# A nanobody against an ArsR/SmtB family transcription factor

The surface this nanobody covers centres on two helices and the loop between them, where leucines and a threonine lie among charged side chains. It belongs to an ArsR/SmtB family transcription factor from Brevibacterium oceani.

Target sequence: MPNADADERDDAVFKALANPTRRRILDLVRTGPLSTGEVCEAFPDLDRTTVLQHIRVLEGAELLTGRKEGRTRQLALAPLPIKRIHDRWIDDYTRAAVGLLARLDDET

Starting nanobody: QVQLQESGGGLVQAGGSLRLSCAASGSSVRTSIMTWYRQAPGKQREWVATMLSDGEKLYASSVEGRFTLSRDNAKNTVYLQMNSLKPEDTAVYYCNLAEGFDVYWGQGTQVTVSS

Here is the predicted structure of the unmutated complex.
């Protein structure tokens, strides 16, 4: 069954991204690593347990990596799974749409 | 090419206020993620506050209620208003701009809070 593992990886990424809090966590750590505590502090209206569950979902999708540095765990964005989704699903459809628009401009 | 220039740092007594500015060129603050970090000597760099591209503002608990982010899109500048300053706020403050997976840093501006 070729691509079954790739489909499962894509599904995990799409499911992880289908939540506004998880997307905000990714945006937050994109500028540089933050500790788990710092990420939890960024969402004071959510229970710490809820934010930790979001972090675990993102780590399971390989969108975050965690590394122990001293007494804190530092979270950093892992961008490769997003790049794979972009290349396979977004870029293909964007190129098709741009090609269609270029043909429409030429016909006017 | 993206460049960031921080300004507004200085010496202030505890309880005082400063307003830091981060002026960007080569990219738009309106469409970017803008973050302030700080680093005291001998300590790890610490996250302070982030303005997301949609304007949502996130703060570290140590500064929430005292520090306020704002931006002026016409001047392409983000501000950090720092009120009720404490000696533990003493650090070099760095502005950061993220666009896509590219991250750009300013040179930093020194903030010193005396007791």
């Amino acid at each position: 069954m070729p691509n079954a593992d790739a489909d499962e990886r894509d599904d995990a990424v799409f499911k992880a991204l289908a939540n506004p809090t998880r997307r905000r966590i990714l945006d937050l750590v994109r500028t540089g690593p933050l500790s788990t505590g710092e990420v939890c502090e960024a969402f004071p209206d959510l229970d710490r347990t809820t934010v930790l569950q979001h972090i675990r979902v993102l780590e399971g999708a390989e969108l975050l990596t965690g590394r122990k540095e001293g007494r804190t765990r530092q979270l950093a964005l892992a961008p490769l799974p997003i790049k794979r989704i972009h290349d396979r699903w977004i870029d293909d459809y964007t190129r098709a749409a741009v090609g269609l628009l270029a043909r429409l401009d030429d016909e006017t | 090419q993206v460049q960031l220039q921080e300004s507004g740092g200085g010496l202030v007594q505890a309880g005082g206020s400063l307003r830091l500015s981060c002026a960007a060129s080569g990219s738009s603050v309106r469409t970017s993620i803008m973050t302030w970090y700080r680093q005291a000597p001998g300590k790890q760099r610490e996250w302070v506050a982030t303005m997301l591209s949609d304007g949502e503002k996130l703060y570290a608990s140590s500064v929430e209620g005292r520090f306020t982010l704002s931006r002026d899109n016409a001047k392409n500048t983000v501000y950090l208003q720092m009120n009720s300053l404490k000696p533990e706020d003493t650090a070099v403050y760095y502005c950061n701009l993220a666009e896509g997976f590219d991250v750009y840093w300013g040179q930093g501006t020194q903030v010193t809070v005396s007791s």

Every structure and binding outcome here comes from a predictive model, and none is measured. Residues are numbered sequentially along each chain, without an antibody numbering scheme.

At the outset, the binder's CDR2 faces target R24 and L28, its CDR1 and CDR3 gather around target T31, and its framework reaches target E38, E41 and A42. Each variant edits the working design, the best binder so far, and is compared with it.

## CDR2 and CDR3 side chains

Binder L52 rests against target R24. What does L52->Y, a larger side chain with a hydroxyl, do here?

Result: It is predicted to be strongly deleterious. The variant cannot be placed reliably on the target, so the added bulk and the hydroxyl are only suspects.

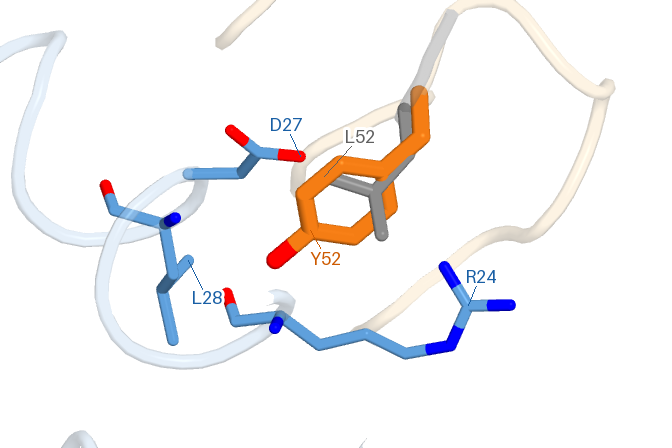
L52->Y laid onto the earlier pose, with the old side chain gray, the new one orange, and target R24, D27 and L28 blue. Throughout, dashed lines are the polar contacts of just the one model drawn; the discussion ignores those that don't recur across predictions.

Binder F101 lies against target L77 and P79. How does the smaller side chain of F101->I fare?

Result: The edit is predicted to be neutral and is not kept. Isoleucine makes no lasting contact, which suggests that this patch contributes little.

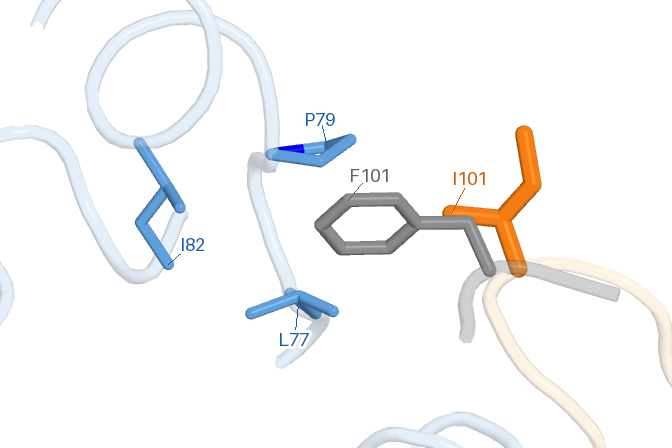
F101->I with target L77, P79 and I82.

Binder V103 touches target T31. What follows from V103->H?

Result: It is predicted to impair binding severely. No dependable pose emerges, perhaps because a polar ring fits poorly where a compact nonpolar group meets the threonine.

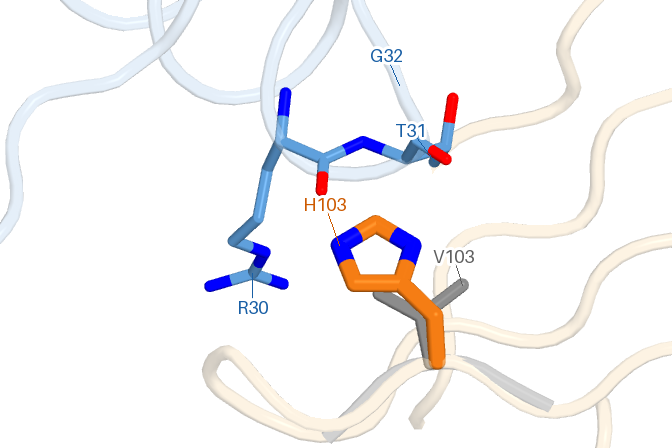
V103->H laid onto the earlier pose, with target R30, T31 and G32.

Binder D54 forms a salt bridge with target R24. What happens when D54->R reverses the charge?

Result: The reversal is predicted to be highly deleterious. The binder's placement becomes uncertain, plausibly because attraction to the target arginine turns into repulsion.

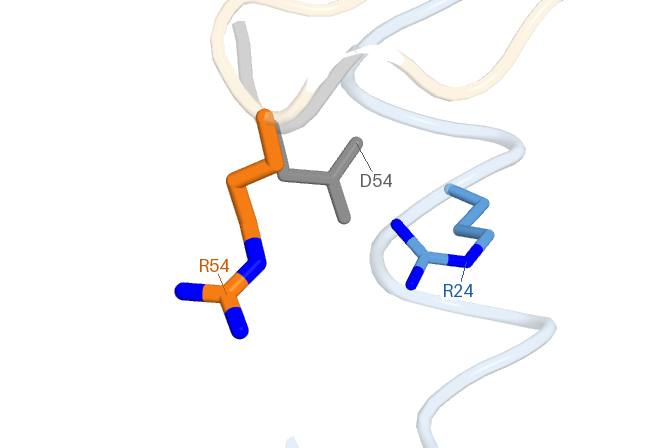
D54->R laid onto the earlier pose, with target R24.

What if binder L52, against target R24, becomes long and flexible through L52->K?

Result: This is predicted to impair binding. The pose is unreliable, though a positive charge beside an arginine is a likely cause.

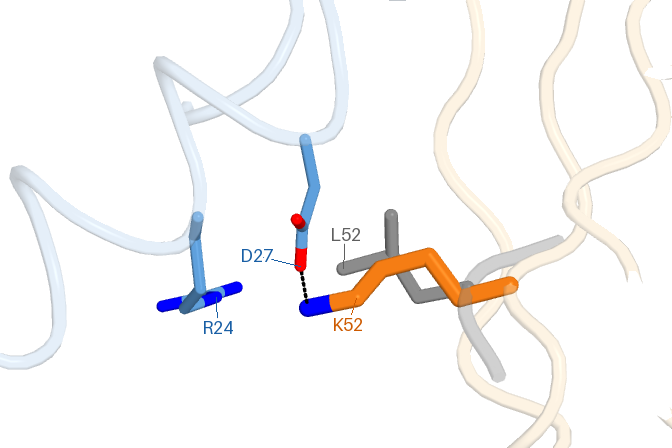
L52->K with target R24 and D27.

Binder L58 contacts target L28, while binder Y59 only grazes target E41 and A42. What do you expect from L58->D/Y59->L?

Result: The pair is predicted to be strongly deleterious. The model finds no convincing complex. A carboxylate beside the target leucine may be costly, but neither edit can be blamed alone.

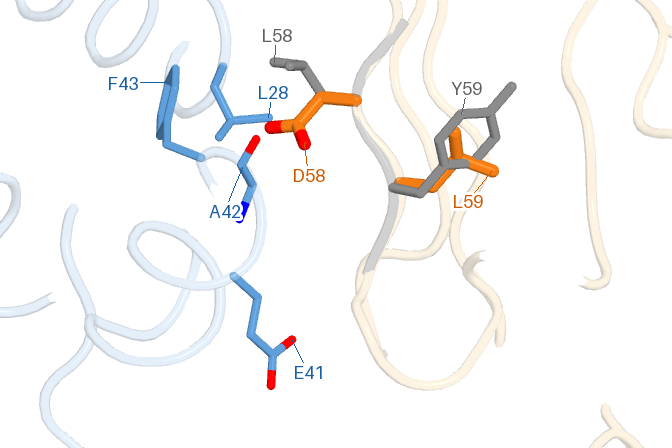
L58->D/Y59->L laid onto the earlier pose, with target L28, E41, A42 and F43.

Binder E56 lies along target R24 and forms a salt bridge with it. What does removing its charge with E56->Q do?

Result: Predicted binding is about the same, and the starting nanobody remains the working design. Glutamine still rests on target R24 and hydrogen bonds to it, apparently an adequate substitute.

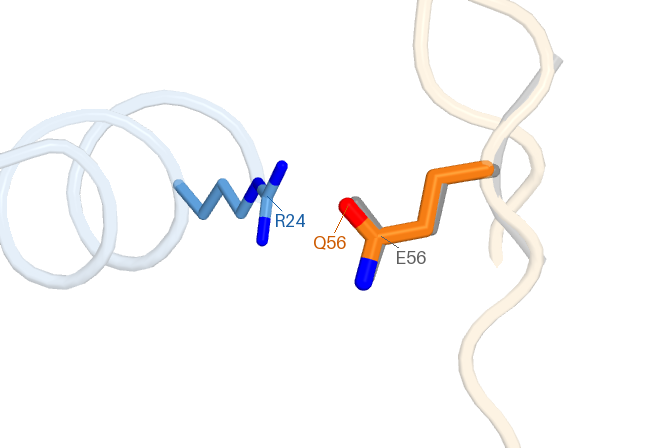
E56->Q with target R24.

Binder L52 touches target R24, and binder D102 has no consistent partner on the target. How does L52->F/D102->G compare?

Result: The pair is predicted to improve binding and enters the working design. F52 spreads across target R24, D27 and L28, while G102 makes no steady contact. Binder L58 gains target F43, and binder F101 loses target P79. The ring's broader packing is a plausible reason, although this variant cannot separate the edits.

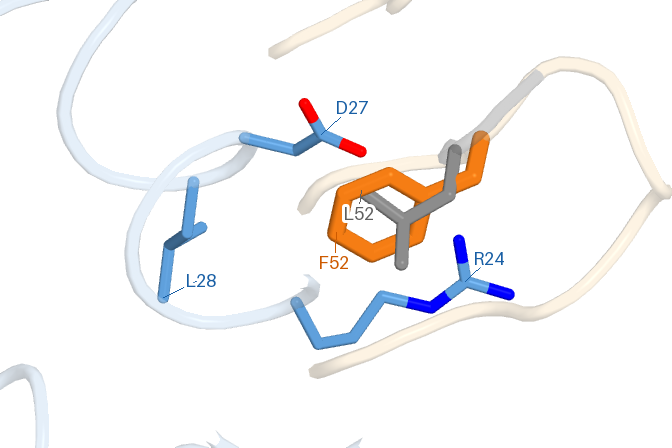
L52->F with target R24, D27 and L28.

Binder E99 just brushes target R30. What comes of the uncharged replacement E99->M?

Result: It is predicted to be neutral and is set aside. Methionine also only skims the arginine, and binder F101 regains target P79. Charge at position 99 seems to matter little.

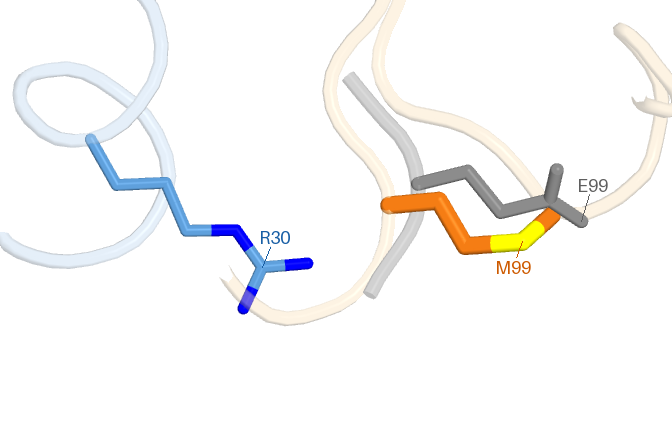
E99->M with target R30.

## CDR2 and the target helices

Binder L58 now sits against target A42 and F43. What happens when L58->A shortens it?

Result: The edit is predicted to be beneficial and is carried forward. A58 keeps only target A42. Binder S61 adds a backbone hydrogen bond to target E41, while binder E56 loses its salt bridge to target R24. The smaller side chain may let the neighbouring framework settle against the helix.

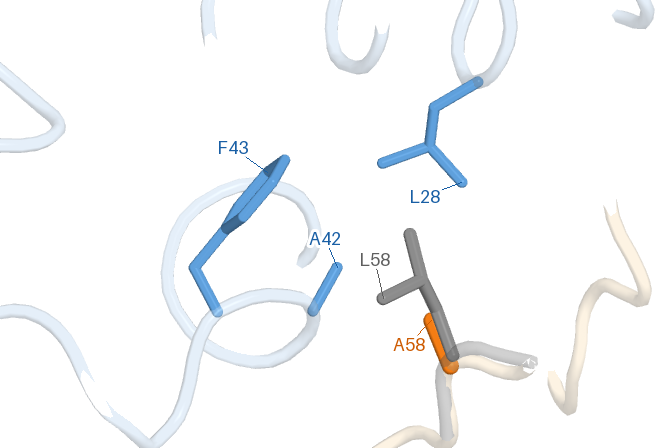
L58->A with target L28, A42 and F43.

Binder F52 spans target R24, D27 and L28. With G102 and A58 in the binder, what does the reversion F52->L do?

Result: It is predicted to impair binding greatly. Leucine reaches target R24 and D27, but both it and binder W47 lose target L28, even as the salt bridge from binder E56 returns. This isolates the value of phenylalanine in the working design, probably as cover for the target leucine.

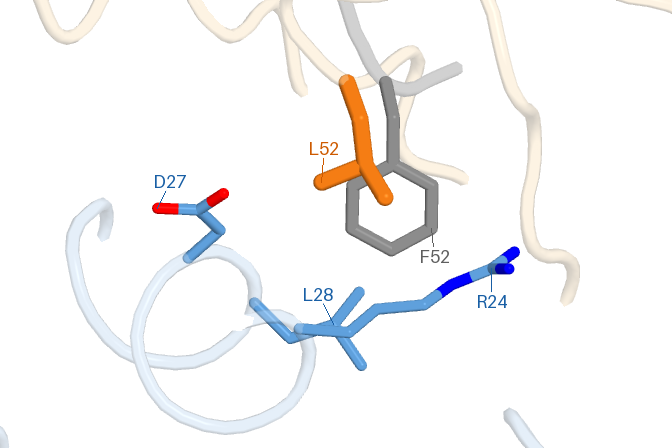
F52->L with target R24, D27 and L28.

Binder E56 in the working design touches target R24 without a salt bridge. How does E56->Q fare in this setting?

Result: Again it is predicted to be neutral, so glutamate stays. Glutamine contacts and hydrogen bonds to target R24, while binder N96 loses its packing against target T31. The charge at position 56 appears dispensable.

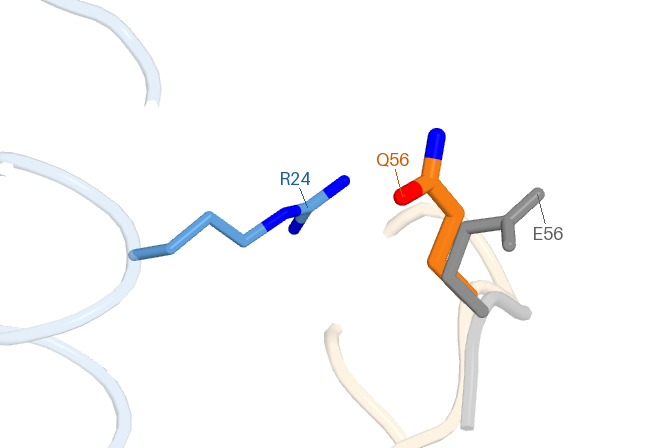
E56->Q with target R24.

F52->Y adds a hydroxyl to the binder ring covering target R24, D27 and L28. What is the effect?

Result: The edit is predicted to be deleterious. The binder adopts a different pose, with Y52 against target R24 and F43 and hydrogen bonded to target D45. Together with the earlier tyrosine variant, this suggests that the original site accommodates a ring but not its hydroxyl.

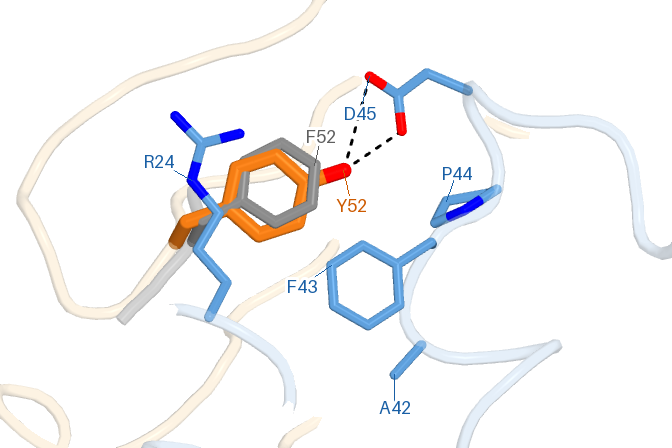
F52->Y with the old binder laid onto the variant's pose, showing target R24, A42, F43, P44 and D45.

## CDR3 and the target loop

Binder N96 touches target T31 and hydrogen bonds to its backbone. What does the nonpolar edit N96->V bring?

Result: It is predicted to improve binding and joins the working design. V96 nestles against target T31, whose hydrogen bond with binder Y37 gives way to one with binder T35. Binder A98 gains contact with target R30. Valine may suit the threonine's methyl group while a neighbour meets its polar needs.

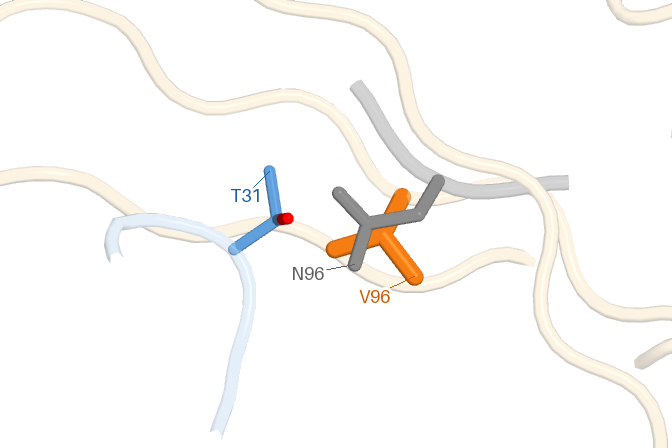
N96->V with target T31.

Binder L97 has only glancing contact with target T31. What about the small, polar L97->S?

Result: Predicted binding is essentially unchanged, and leucine stays. Serine's contact is just as marginal, so this side chain probably does little at the interface.

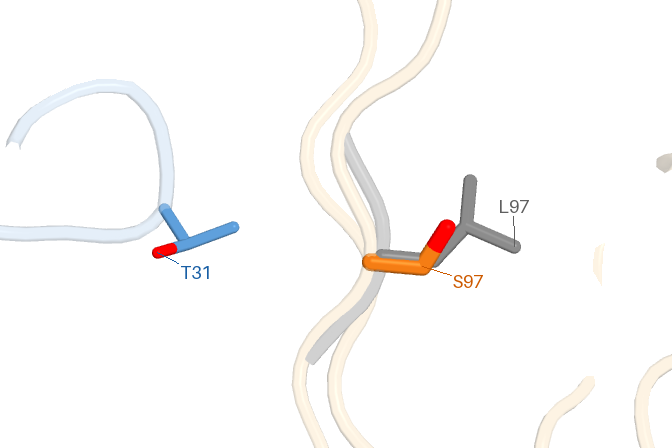
L97->S with target T31.

Binder A98 rests on target R30, which binder E99 scarcely reaches. What does A98->T/E99->G do?

Result: The pair is predicted to be highly deleterious. T98 still meets target R30 and the G99 backbone hydrogen bonds to it, but binder G100 loses its own backbone bond there. Target T31 loses binder V96 and switches its hydrogen bond from binder T35 back to Y37. Extra bulk, extra flexibility or both may rearrange CDR3.

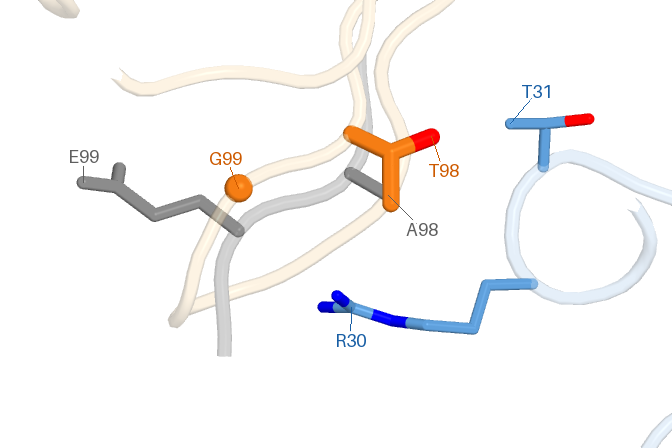
A98->T/E99->G with target R30 and T31.

## The whole interface

The best design overall carries L52->F/L58->A/N96->V/D102->G. It is predicted to bind far better than the starting nanobody, and its interface is modelled with confidence.

Final sequence: QVQLQESGGGLVQAGGSLRLSCAASGSSVRTSIMTWYRQAPGKQREWVATMFSDGEKAYASSVEGRFTLSRDNAKNTVYLQMNSLKPEDTAVYYCVLAEGFGVYWGQGTQVTVSS

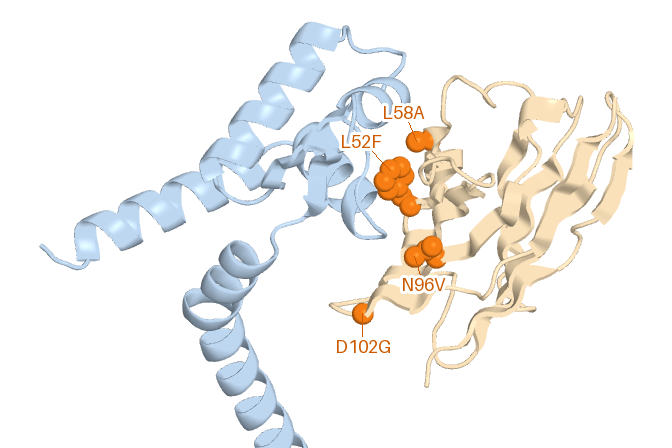
The final complex, with the target pale blue, the binder pale orange and side chains that differ from the start as orange spheres.

What, then, does this target want from a binder? At target R24, D27 and L28, the predictions favor phenylalanine at binder position 52, with aspartate at 54 to pair with the arginine. Position 56 accepts glutamate or glutamine, and alanine is preferred to leucine at 58. Binder W47 covers target L28, L34, E38 and A42, and binder S61 hydrogen bonds to target E41, though no edit tests either.

Around target R30 and T31, the predictions favor compact nonpolar side chains, with valine at binder positions 96 and 103. Hydrogen bonds there come from binder T35, Y37 and the G100 backbone. Binder positions 97, 99 and 101 each tolerate the single replacement tried, and the separate effect of G102 is unknown.

The predictions argue against positive charge at binder positions 52 and 54, tyrosine or a return to leucine at 52, histidine at 103, and the pairs L58->D/Y59->L and A98->T/E99->G.